# Design review: an antibody Fv against a BrnT family toxin

Target, a bacterial BrnT family toxin: MALRFEWDEAKAAFNLAKHGVDFVEAQTVFGDSQSITIFDEHHSDEEDRFIDIGLSLFGRLLVVVYTERDDHIRIISCRPALLSEQAAYERHDT

Starting Fv: VH: EVQLVQSGAEVKKPGSSVKVSCKASGGSFSRRAYSWVRQAPGQGLEWMGGILLLLDFLNYAQKFQGRVTITADESTSTAYMELSSLRSEDTAVYYCARQGPISPNNLDSWGQGTLVTVSS VL: NFMLTQPHSVSESPGKTVTISCTRSSGSIDSTFLYWYQQRPGSAPTTVIYRGDKRPSGVPDRFSGSIDSSSNSASLTISGLKTEDEADYYCQSHDSSGAAMVFGGGTKLTVL

Computed backbone of the complex, before any changes:
């Protein structure tokens, strides 16, 4: 059964303009079984917010911020990973 | 352990179509991305497109947009690539390849290849 | 769109070291990960380096990969060269803007 995604289209357009990452690419991070998931305590007051560090199908490491809604994943933002985040991903892959 | 077994060689006339199949053994068919890569005689590897059923993700190389159709059947664990309006330049070995598990973007398993010959 | 340029061919004697280059024509080579494949005659390709410098299980440690950001290139280095290393070698990366895999033109390695 395919994973289901949602997002605000205006935020998606802003994210693409700002970070060069389409949310269509960002959702492909969820196909990475080696991704790191981090609970974002700082931004989880009203709704649990998560951060995934993982490889997209477009060949780069992304940081994807999202929430879980019933049977959907709601993508909030995404960007290419920093070198320190890549190092964390590589250490986790051990 | 995954094996990718492709359909047999084909000889086609210009203007026709070919559909190559790629049957995956082992589990997790819908959770892995499958790509099609071709290689003309004496030439390099050329990516044609890919599919990942888990995400309803389908992507084609610009060069083949409009001529290639990639599909997959989860119930038979089989991916398909159909190339239409064949020309002599489409004579090549067509490979299917699966991403992972070594790395998500790594094509770590390849089928044996399917020779398609387009001749008049 | 970008190209990955490799030398057409390289040759070297058994026991020596060879380096195969892969230069990206536009955009940073660091923007997406880079992979190396070996293809022996009549066979499908197999992975020898993933994500720039990592070896899959079963690939000898005489195979190594590196990325040089200043020249916008990657290198595959094979030390202690053996006759079974004679093959075609391809680098591969992604075009993150168009979601396409991009292969280098390939390098024929001859072991004399």
């Amino acid at each position: 059964m395919a994973l289901r995604f949602e997002w605000d289209e205006a935020k998606a357009a802003f994210n693409l303009a700002k970070h060069g990452v389409d949310f269509v690419e960002a959702q492909t991070v969820f196909g990475d079984s080696q991704s790191i998931t981090i609970f974002d305590e700082h931004h989880s007051d009203e709704e649990d917010r998560f951060i995934d560090i993982g490889l997209s199908l477009f060949g780069r490491l992304l940081v994807v911020v999202y929430t879980e809604r019933d049977d959907h994943i709601r993508i909030i933002s995404c960007r290419p990973a920093l070198l320190s985040e890549q190092a964390a991903y590589e250490r986790h892959d051990t | 352990e995954v094996q990718l077994v492709q359909s047999g060689a084909e000889v086609k006339k210009p203007g026709s179509s070919v559909k190559v199949s790629c049957k995956a053994s082992g589990g997790s068919f819908s959770r892995r991305a499958y790509s099609w890569v071709r290689q003309a005689p004496g030439q390099g590897l050329e990516w044609m497109g890919g599919i990942l059923l888990l995400l309803d993700f389908l992507n084609y190389a610009q060069k083949f947009q409009g001529r290639v159709t990639i599909t997959a059947d989860e119930s038979t664990s089989t991916a398909y690539m159909e190339l239409s309006s064949l020309r002599s330049e489409d004579t090549a070995v067509y490979y299917c390849a699966r991403q992972g598990p070594i790395s998500p973007n790594n094509l770590d398993s390849w089928g044996q290849g399917t020779l398609v010959t387009v001749s008049s | 769109n970008f190209m990955l340029t490799q030398p057409h061919s390289v040759s070297e004697s058994p026991g020596k070291t060879v380096t195969i280059s892969c230069t990206r024509s536009s955009g940073s080579i660091d923007s997406t990960f880079l992979y190396w494949y070996q293809q022996r005659p009549g066979s499908a390709p197999t992975t020898v380096i993933y994500r720039g410098d990592k070896r899959p299980s079963g690939v000898p440690d005489r195979f190594s990969g590196s990325i040089d950001s200043s020249s916008n290139s990657a290198s595959l280095t094979i030390s202690g060269l053996k006759t079974e290393d004679e093959a075609d070698y391809y680098c591969q990366s992604h075009d993150s803007s168009g979601a396409a895999m991009v292969f280098g033109g390939g390098t024929k390695l001859t072991v004399l």

The site centers on target residues Leu55 to Leu61, where a short loop between two strands presents the hydrophobic Leu57 and Phe58. On one side lie Leu3, Phe5 and the helix around Thr28, which meet CDR-H2. On the other, a helix carrying Gln86, Glu90 and Asp93 faces VL.

All structures and binding outcomes here are computed predictions, not experimental measurements. Numbering runs sequentially along each chain and follows no antibody scheme. Binder residues carry a VH or VL prefix, and unprefixed residues belong to the target. Each mutant is built on and compared with the reference, the best design up to that point.

## CDR-H1 and CDR-H2

VH A33L scores far below the starting reference. The alanine, in CDR-H1, just grazes Leu57, and the leucine mutant cannot be placed reliably on the target. A plausible reading is that the space beside Leu57 admits a methyl group but not a branched side chain.

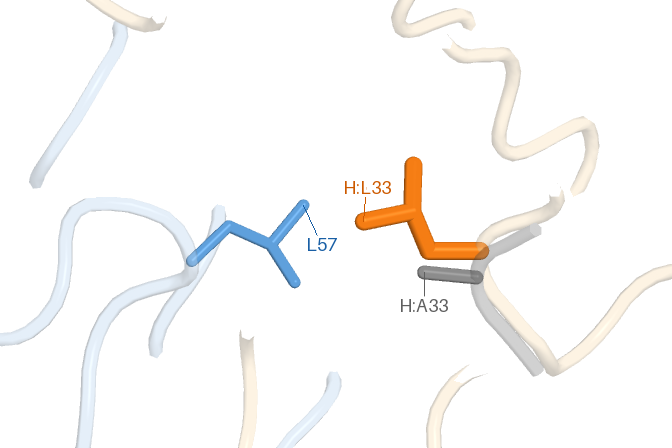
VH A33L beside target Leu57, with the old side chain in gray, the new one in orange and the target in blue. Throughout, dashed lines are the polar contacts of just the one model drawn; the text goes by what most predictions agree on, which may be fewer bonds.

VH L54Y with VH L55H is predicted to be severely damaging. In the reference, VH Leu54 rests against Leu3 and shares a backbone hydrogen bond with it, while VH Leu55 covers Leu3, Phe5 and Thr28. The mutant has no dependable pose. The two rings, both more polar than leucine, may fit this largely apolar patch poorly, though their effects cannot be separated.

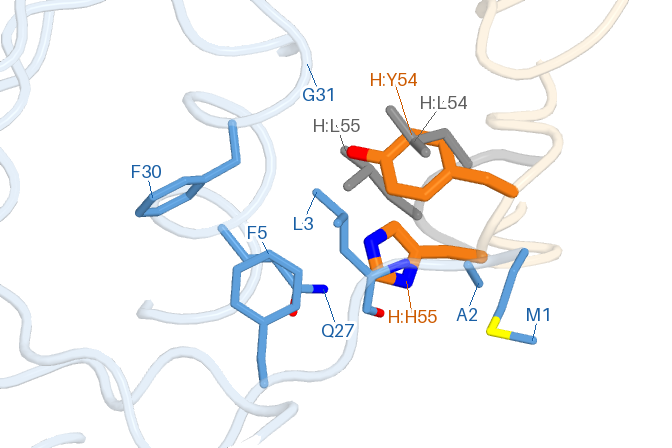
VH L54Y and L55H, overlaid on the reference pose, near target Leu3, Phe5, Gln27 and Phe30.

VH L53M with VL S31Q underperforms in silico. Both original residues are peripheral: VH Leu53 brushes Ala2, and VL Ser31, in CDR-L1, brushes Arg60. The mutant's placement is uncertain, and such faint contacts do not explain the loss.

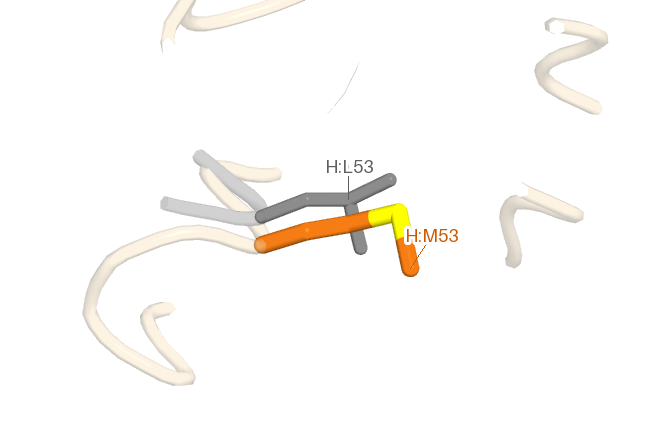
VH L53M, with no target residue near enough to draw.

## CDR-L1

VL S31T is far inferior by the score. Threonine keeps the hydroxyl of a serine that scarcely reaches Arg60, yet no trustworthy complex emerges. Its extra methyl group may disturb the shape of the loop.

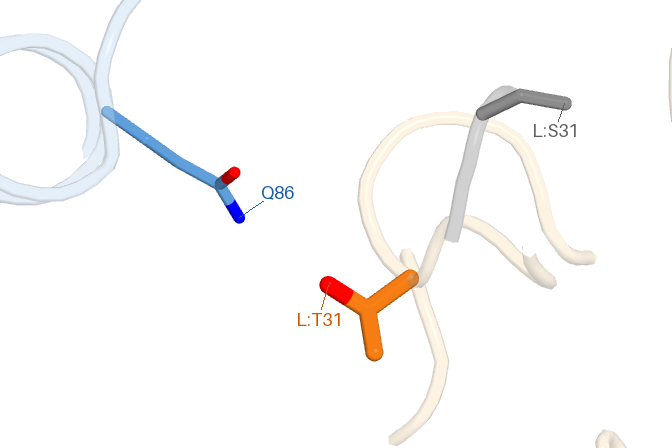
VL S31T, overlaid on the reference pose, with target Gln86.

VL S31Y also scores far below the reference. A large ring replaces the serine near Arg60, and the binding geometry is again unresolved. Every replacement tried here is larger than serine, which suggests limited room, although the glutamine is never tested alone.

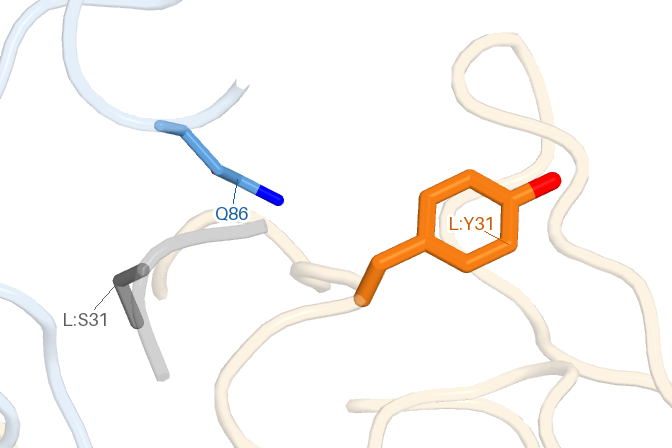
VL S31Y, overlaid on the reference pose, with target Gln86.

VL F33V is strongly disfavored by the calculation. The phenylalanine lies against Leu55 and Gln86, and its backbone hydrogen-bonds to that of Gly59. There is no reliable model of the mutant, but valine is probably too short to span the target's strand and helix as the ring does.

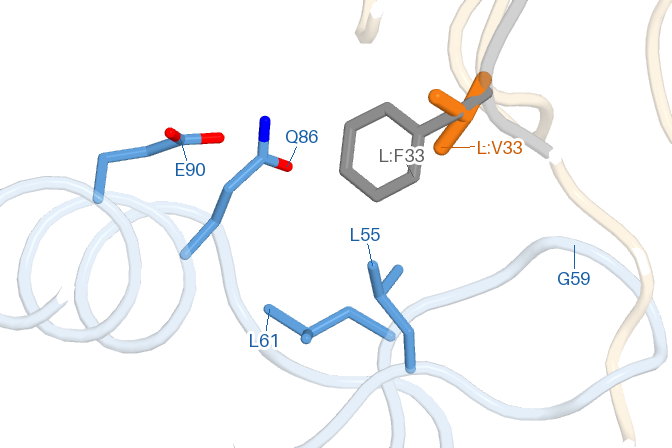
VL F33V, overlaid on the reference pose, among target Leu55, Gly59, Leu61, Gln86 and Glu90.

## CDR-L3 and neighboring VH loops

VL A99D is predicted to be highly damaging. This CDR-L3 alanine sits against Phe58, and the aspartate mutant has no well-defined pose. The likely cost is stripping water from a carboxylate next to a hydrophobic ring.

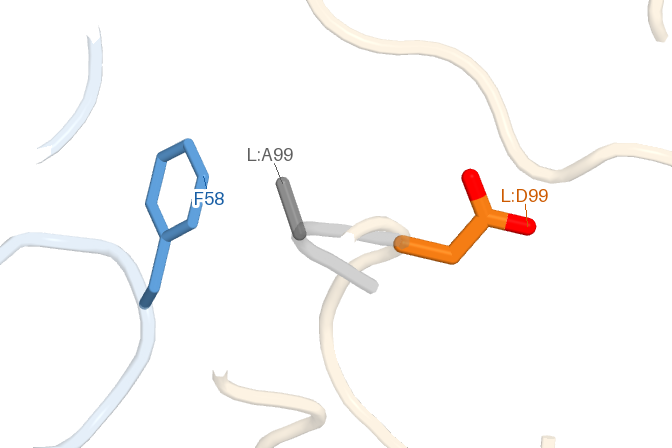
VL A99D, overlaid on the reference pose, beside target Phe58.

VL G98N outperforms the reference in silico and takes its place. Neither glycine nor asparagine holds a consistent target contact in this comparison, so the contacts do not account for the gain. An effect on loop conformation is possible.

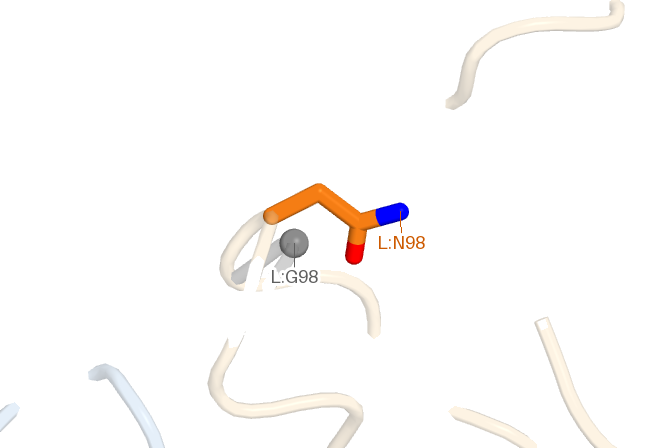
VL G98N, with no target residue within drawing range.

VH S103D with VL A99G scores far above the reference, and both swaps are carried forward. In CDR-H3, VH Ser103 grazes Gln34 and Leu55, whereas the aspartate grazes only Leu55. VL Gly99 trades the alanine's packing on Phe58 for light contact with Leu57 and Phe58. Elsewhere, VH Asn105 gains packing against Leu57, and VH Pro101 loses a backbone hydrogen bond to Gln34. The target loop may settle differently between the chains, but neither swap can be credited alone.

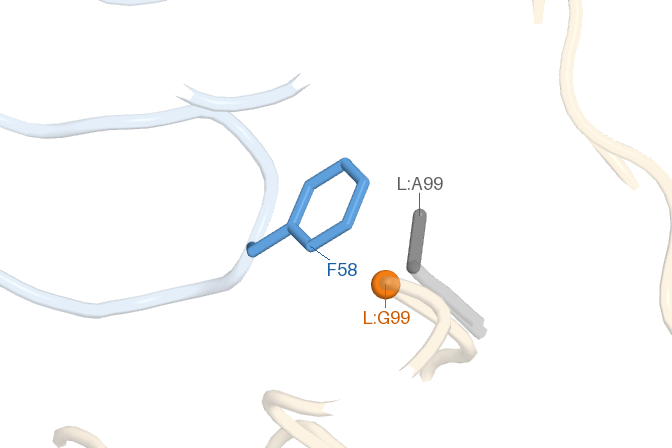
VL A99G beside target Phe58.

VH L54F with VL G99F is inferior by the score. VH Phe54 keeps the leucine's packing and backbone hydrogen bond with Leu3. VL Phe99 presses against Asp22, Val24, Glu25 and Phe58, much more surface than glycine reaches. Covering two acidic residues with an apolar ring may be costly, though either swap could be responsible.

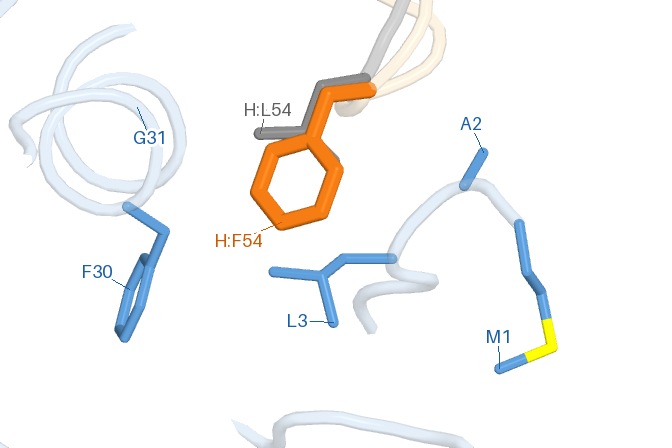
VH L54F near target Met1, Ala2, Leu3, Phe30 and Gly31.

## CDR-H3 and the adjoining VL loops

VH D103Y with VL N98V underperforms by a wide margin in silico. In the current reference, VH Asp103 only skims Leu55 and VL Asn98 only skims Phe58. The mutant cannot be positioned with confidence, and these slight contacts leave the drop unexplained.

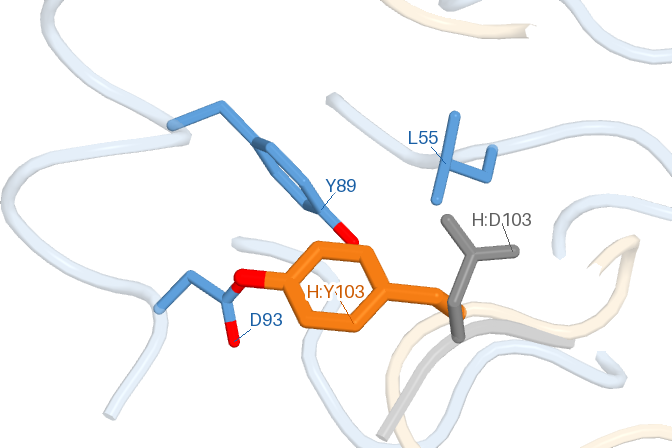
VH D103Y, overlaid on the reference pose, near target Leu55, Tyr89 and Asp93.

VH N105Y with VL F33Y scores far below the reference. VH Asn105 hydrogen-bonds to the Ser56 backbone and touches Leu57. The tyrosine keeps both contacts, adding packing on Leu55 and Ser56 and a bond to the Leu57 backbone. VL Tyr33 gains hydrogen bonds to Gln86 and Glu90 but gives up the phenylalanine's contact with Arg60, and VL Arg51 comes off Leu55. The added bonds may not repay the crowding and the burial of polar groups.

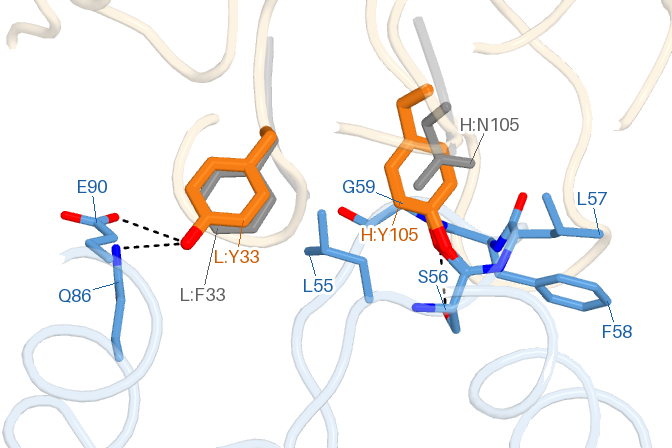
VL F33Y and VH N105Y with target Leu55 through Gly59, Gln86 and Glu90.

VH N105G with VL N98Y is heavily disfavored by the calculation. Glycine removes the side chain that holds Ser56 and Leu57, while tyrosine adds bulk at the rim near Phe58. No dependable pose results. Losing the amide's hydrogen bond is a reasonable suspect, but it is not isolated.

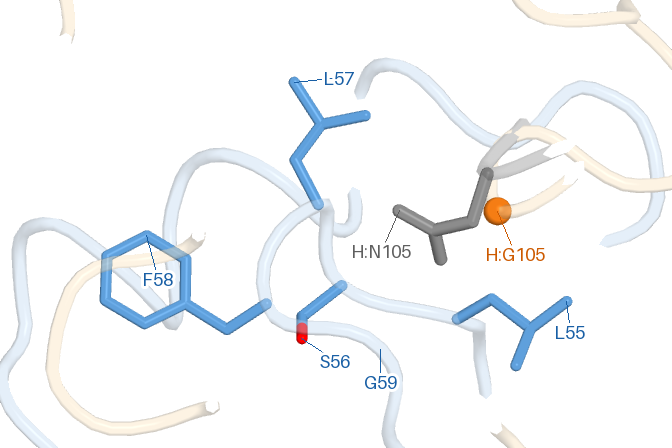
VH N105G, overlaid on the reference pose, beside target Leu55 through Gly59.

VH N105G with VL T32Y is far inferior by the score. VH Gly105 makes no lasting target contact. VL Thr32 rests on Gly59, whereas the tyrosine lies against Phe58 and Arg60 and hydrogen-bonds to the latter. Nearby, VL Phe33 gains packing on Gly59, VL His94 exchanges its Gly59 contact for a bond to the Phe58 backbone, and VL Ser96 loses Arg60. All three mutants lacking VH Asn105 fall steeply, which suggests that its compact amide matters, although each carries a second swap.

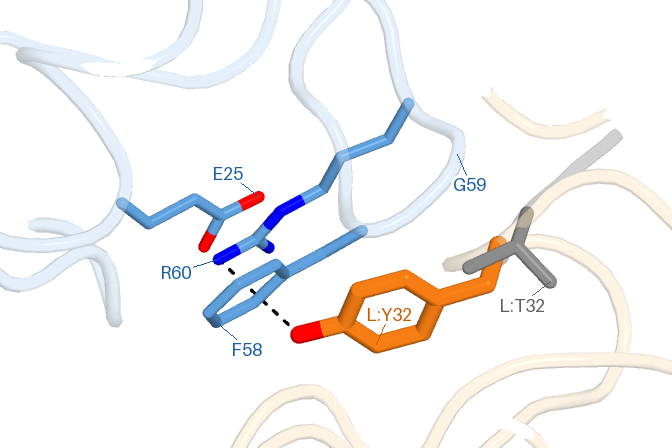
VL T32Y among target Glu25, Phe58, Gly59 and Arg60.

## Around the Thr28 helix and Leu57

VH L55V with VH P104L is predicted to be advantageous, and this mutant becomes the reference. VH Val55 keeps Phe5 and Thr28, lets go of Leu3 and Phe30, and makes a backbone hydrogen bond to Gln27. VH Leu104 retains the proline's contacts with Asp32 and Leu55 and extends to Gly31, Ser56 and Leu57. Fuller packing between helix and strand may explain the gain, but the two swaps are tested only together.

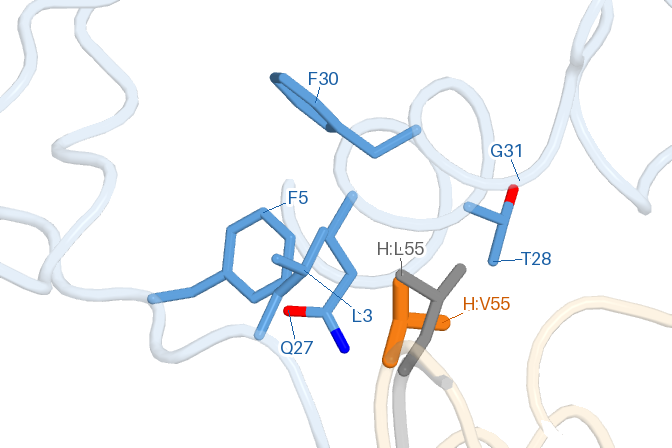
VH L55V among target Leu3, Phe5, Gln27, Thr28, Phe30 and Gly31.

VH L52M with VH P101Y scores about level with the reference, which stays unchanged. Methionine keeps the leucine's contact with Leu57 and adds Gly31. Tyrosine keeps the proline's backbone hydrogen bond to Ser33 and also leans on that residue. VH Val55 gains Phe30, while VH Phe57 loses Val24 and VL Arg51 loses Leu55, so gains and losses may cancel.

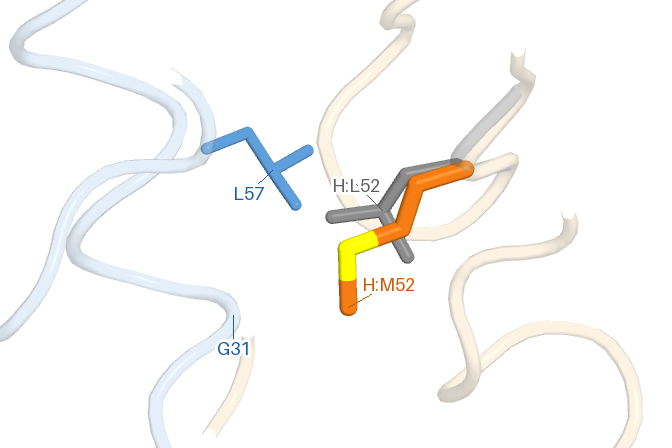
VH L52M with target Gly31 and Leu57.

VH L53K with VL G99N underperforms sharply in silico. Lysine, like leucine, only brushes Ala2, and asparagine packs against Phe58 where glycine merely skims the loop. VH Val55 gains packing on Gln27, and VH Asn105 now rests on Gly59 and hydrogen-bonds to its backbone. However, VH Leu52 leaves Leu57 and VL Arg51 leaves Leu55. The result fits a preference for glycine at VL position 99, though the lysine may also contribute.

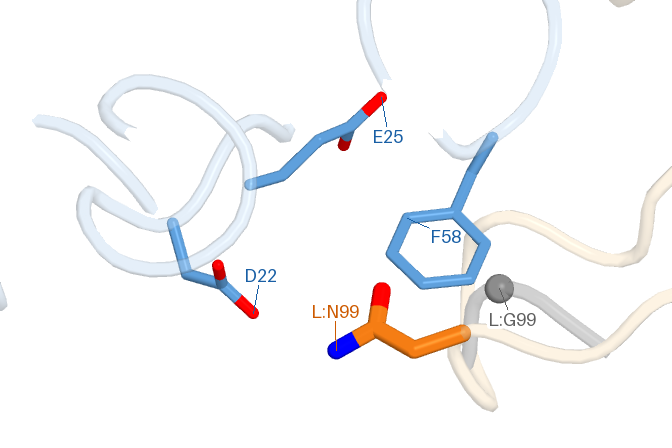
VL G99N near target Asp22, Glu25 and Phe58.

## The whole interface

The best design carries VH L55V, S103D and P104L together with VL G98N and A99G. It scores far above the start, and its interface is predicted with confidence.

Final Fv: VH: EVQLVQSGAEVKKPGSSVKVSCKASGGSFSRRAYSWVRQAPGQGLEWMGGILLLVDFLNYAQKFQGRVTITADESTSTAYMELSSLRSEDTAVYYCARQGPIDLNNLDSWGQGTLVTVSS VL: NFMLTQPHSVSESPGKTVTISCTRSSGSIDSTFLYWYQQRPGSAPTTVIYRGDKRPSGVPDRFSGSIDSSSNSASLTISGLKTEDEADYYCQSHDSSNGAMVFGGGTKLTVL

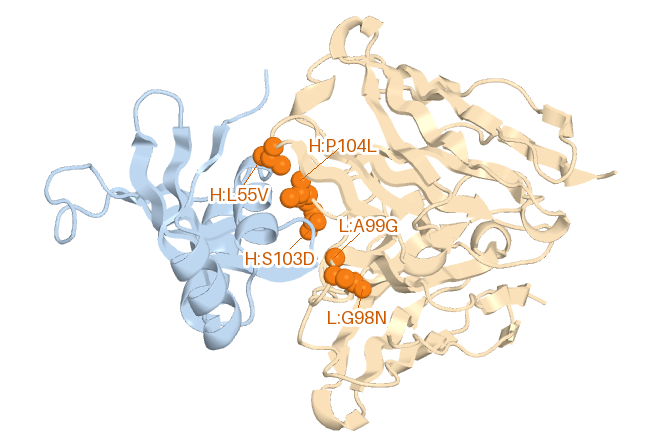
The final complex, with the target in pale blue, the binder in pale orange and side chains that differ from the start as orange spheres.

The predictions favor a close hydrophobic fit around Leu57, supplied by VH Ala33, VH Leu52, VH Phe57 and VH Leu104, with the amide of VH Asn105 bonded to the Ser56 backbone. On the Leu3, Phe5 and Thr28 patch, they favor modest aliphatic side chains such as VH Leu54 and VH Val55, whose backbones also form hydrogen bonds.

On the opposite flank, the calculation favors the ring of VL Phe33 across Leu55 and Gln86. The modelled salt bridges from VL Arg51 to Glu90 and Asp93, and from VL Lys54 to Glu90, suggest keeping positive charge there, although no mutant replaces either residue. At the rim, the preferred set is small or polar: VL Ser31, VL Asn98, VL Gly99 and VH Asp103.

By the score, single swaps argue against enlarging VH Ala33 or VL Ser31, shrinking VL Phe33, or placing an acid at VL position 99. Paired swaps argue, less directly, against replacing VH Asn105 or putting rings at VH positions 54 and 55. Extra contacts alone are a poor guide on this target, since several mutants add them with no gain in predicted binding.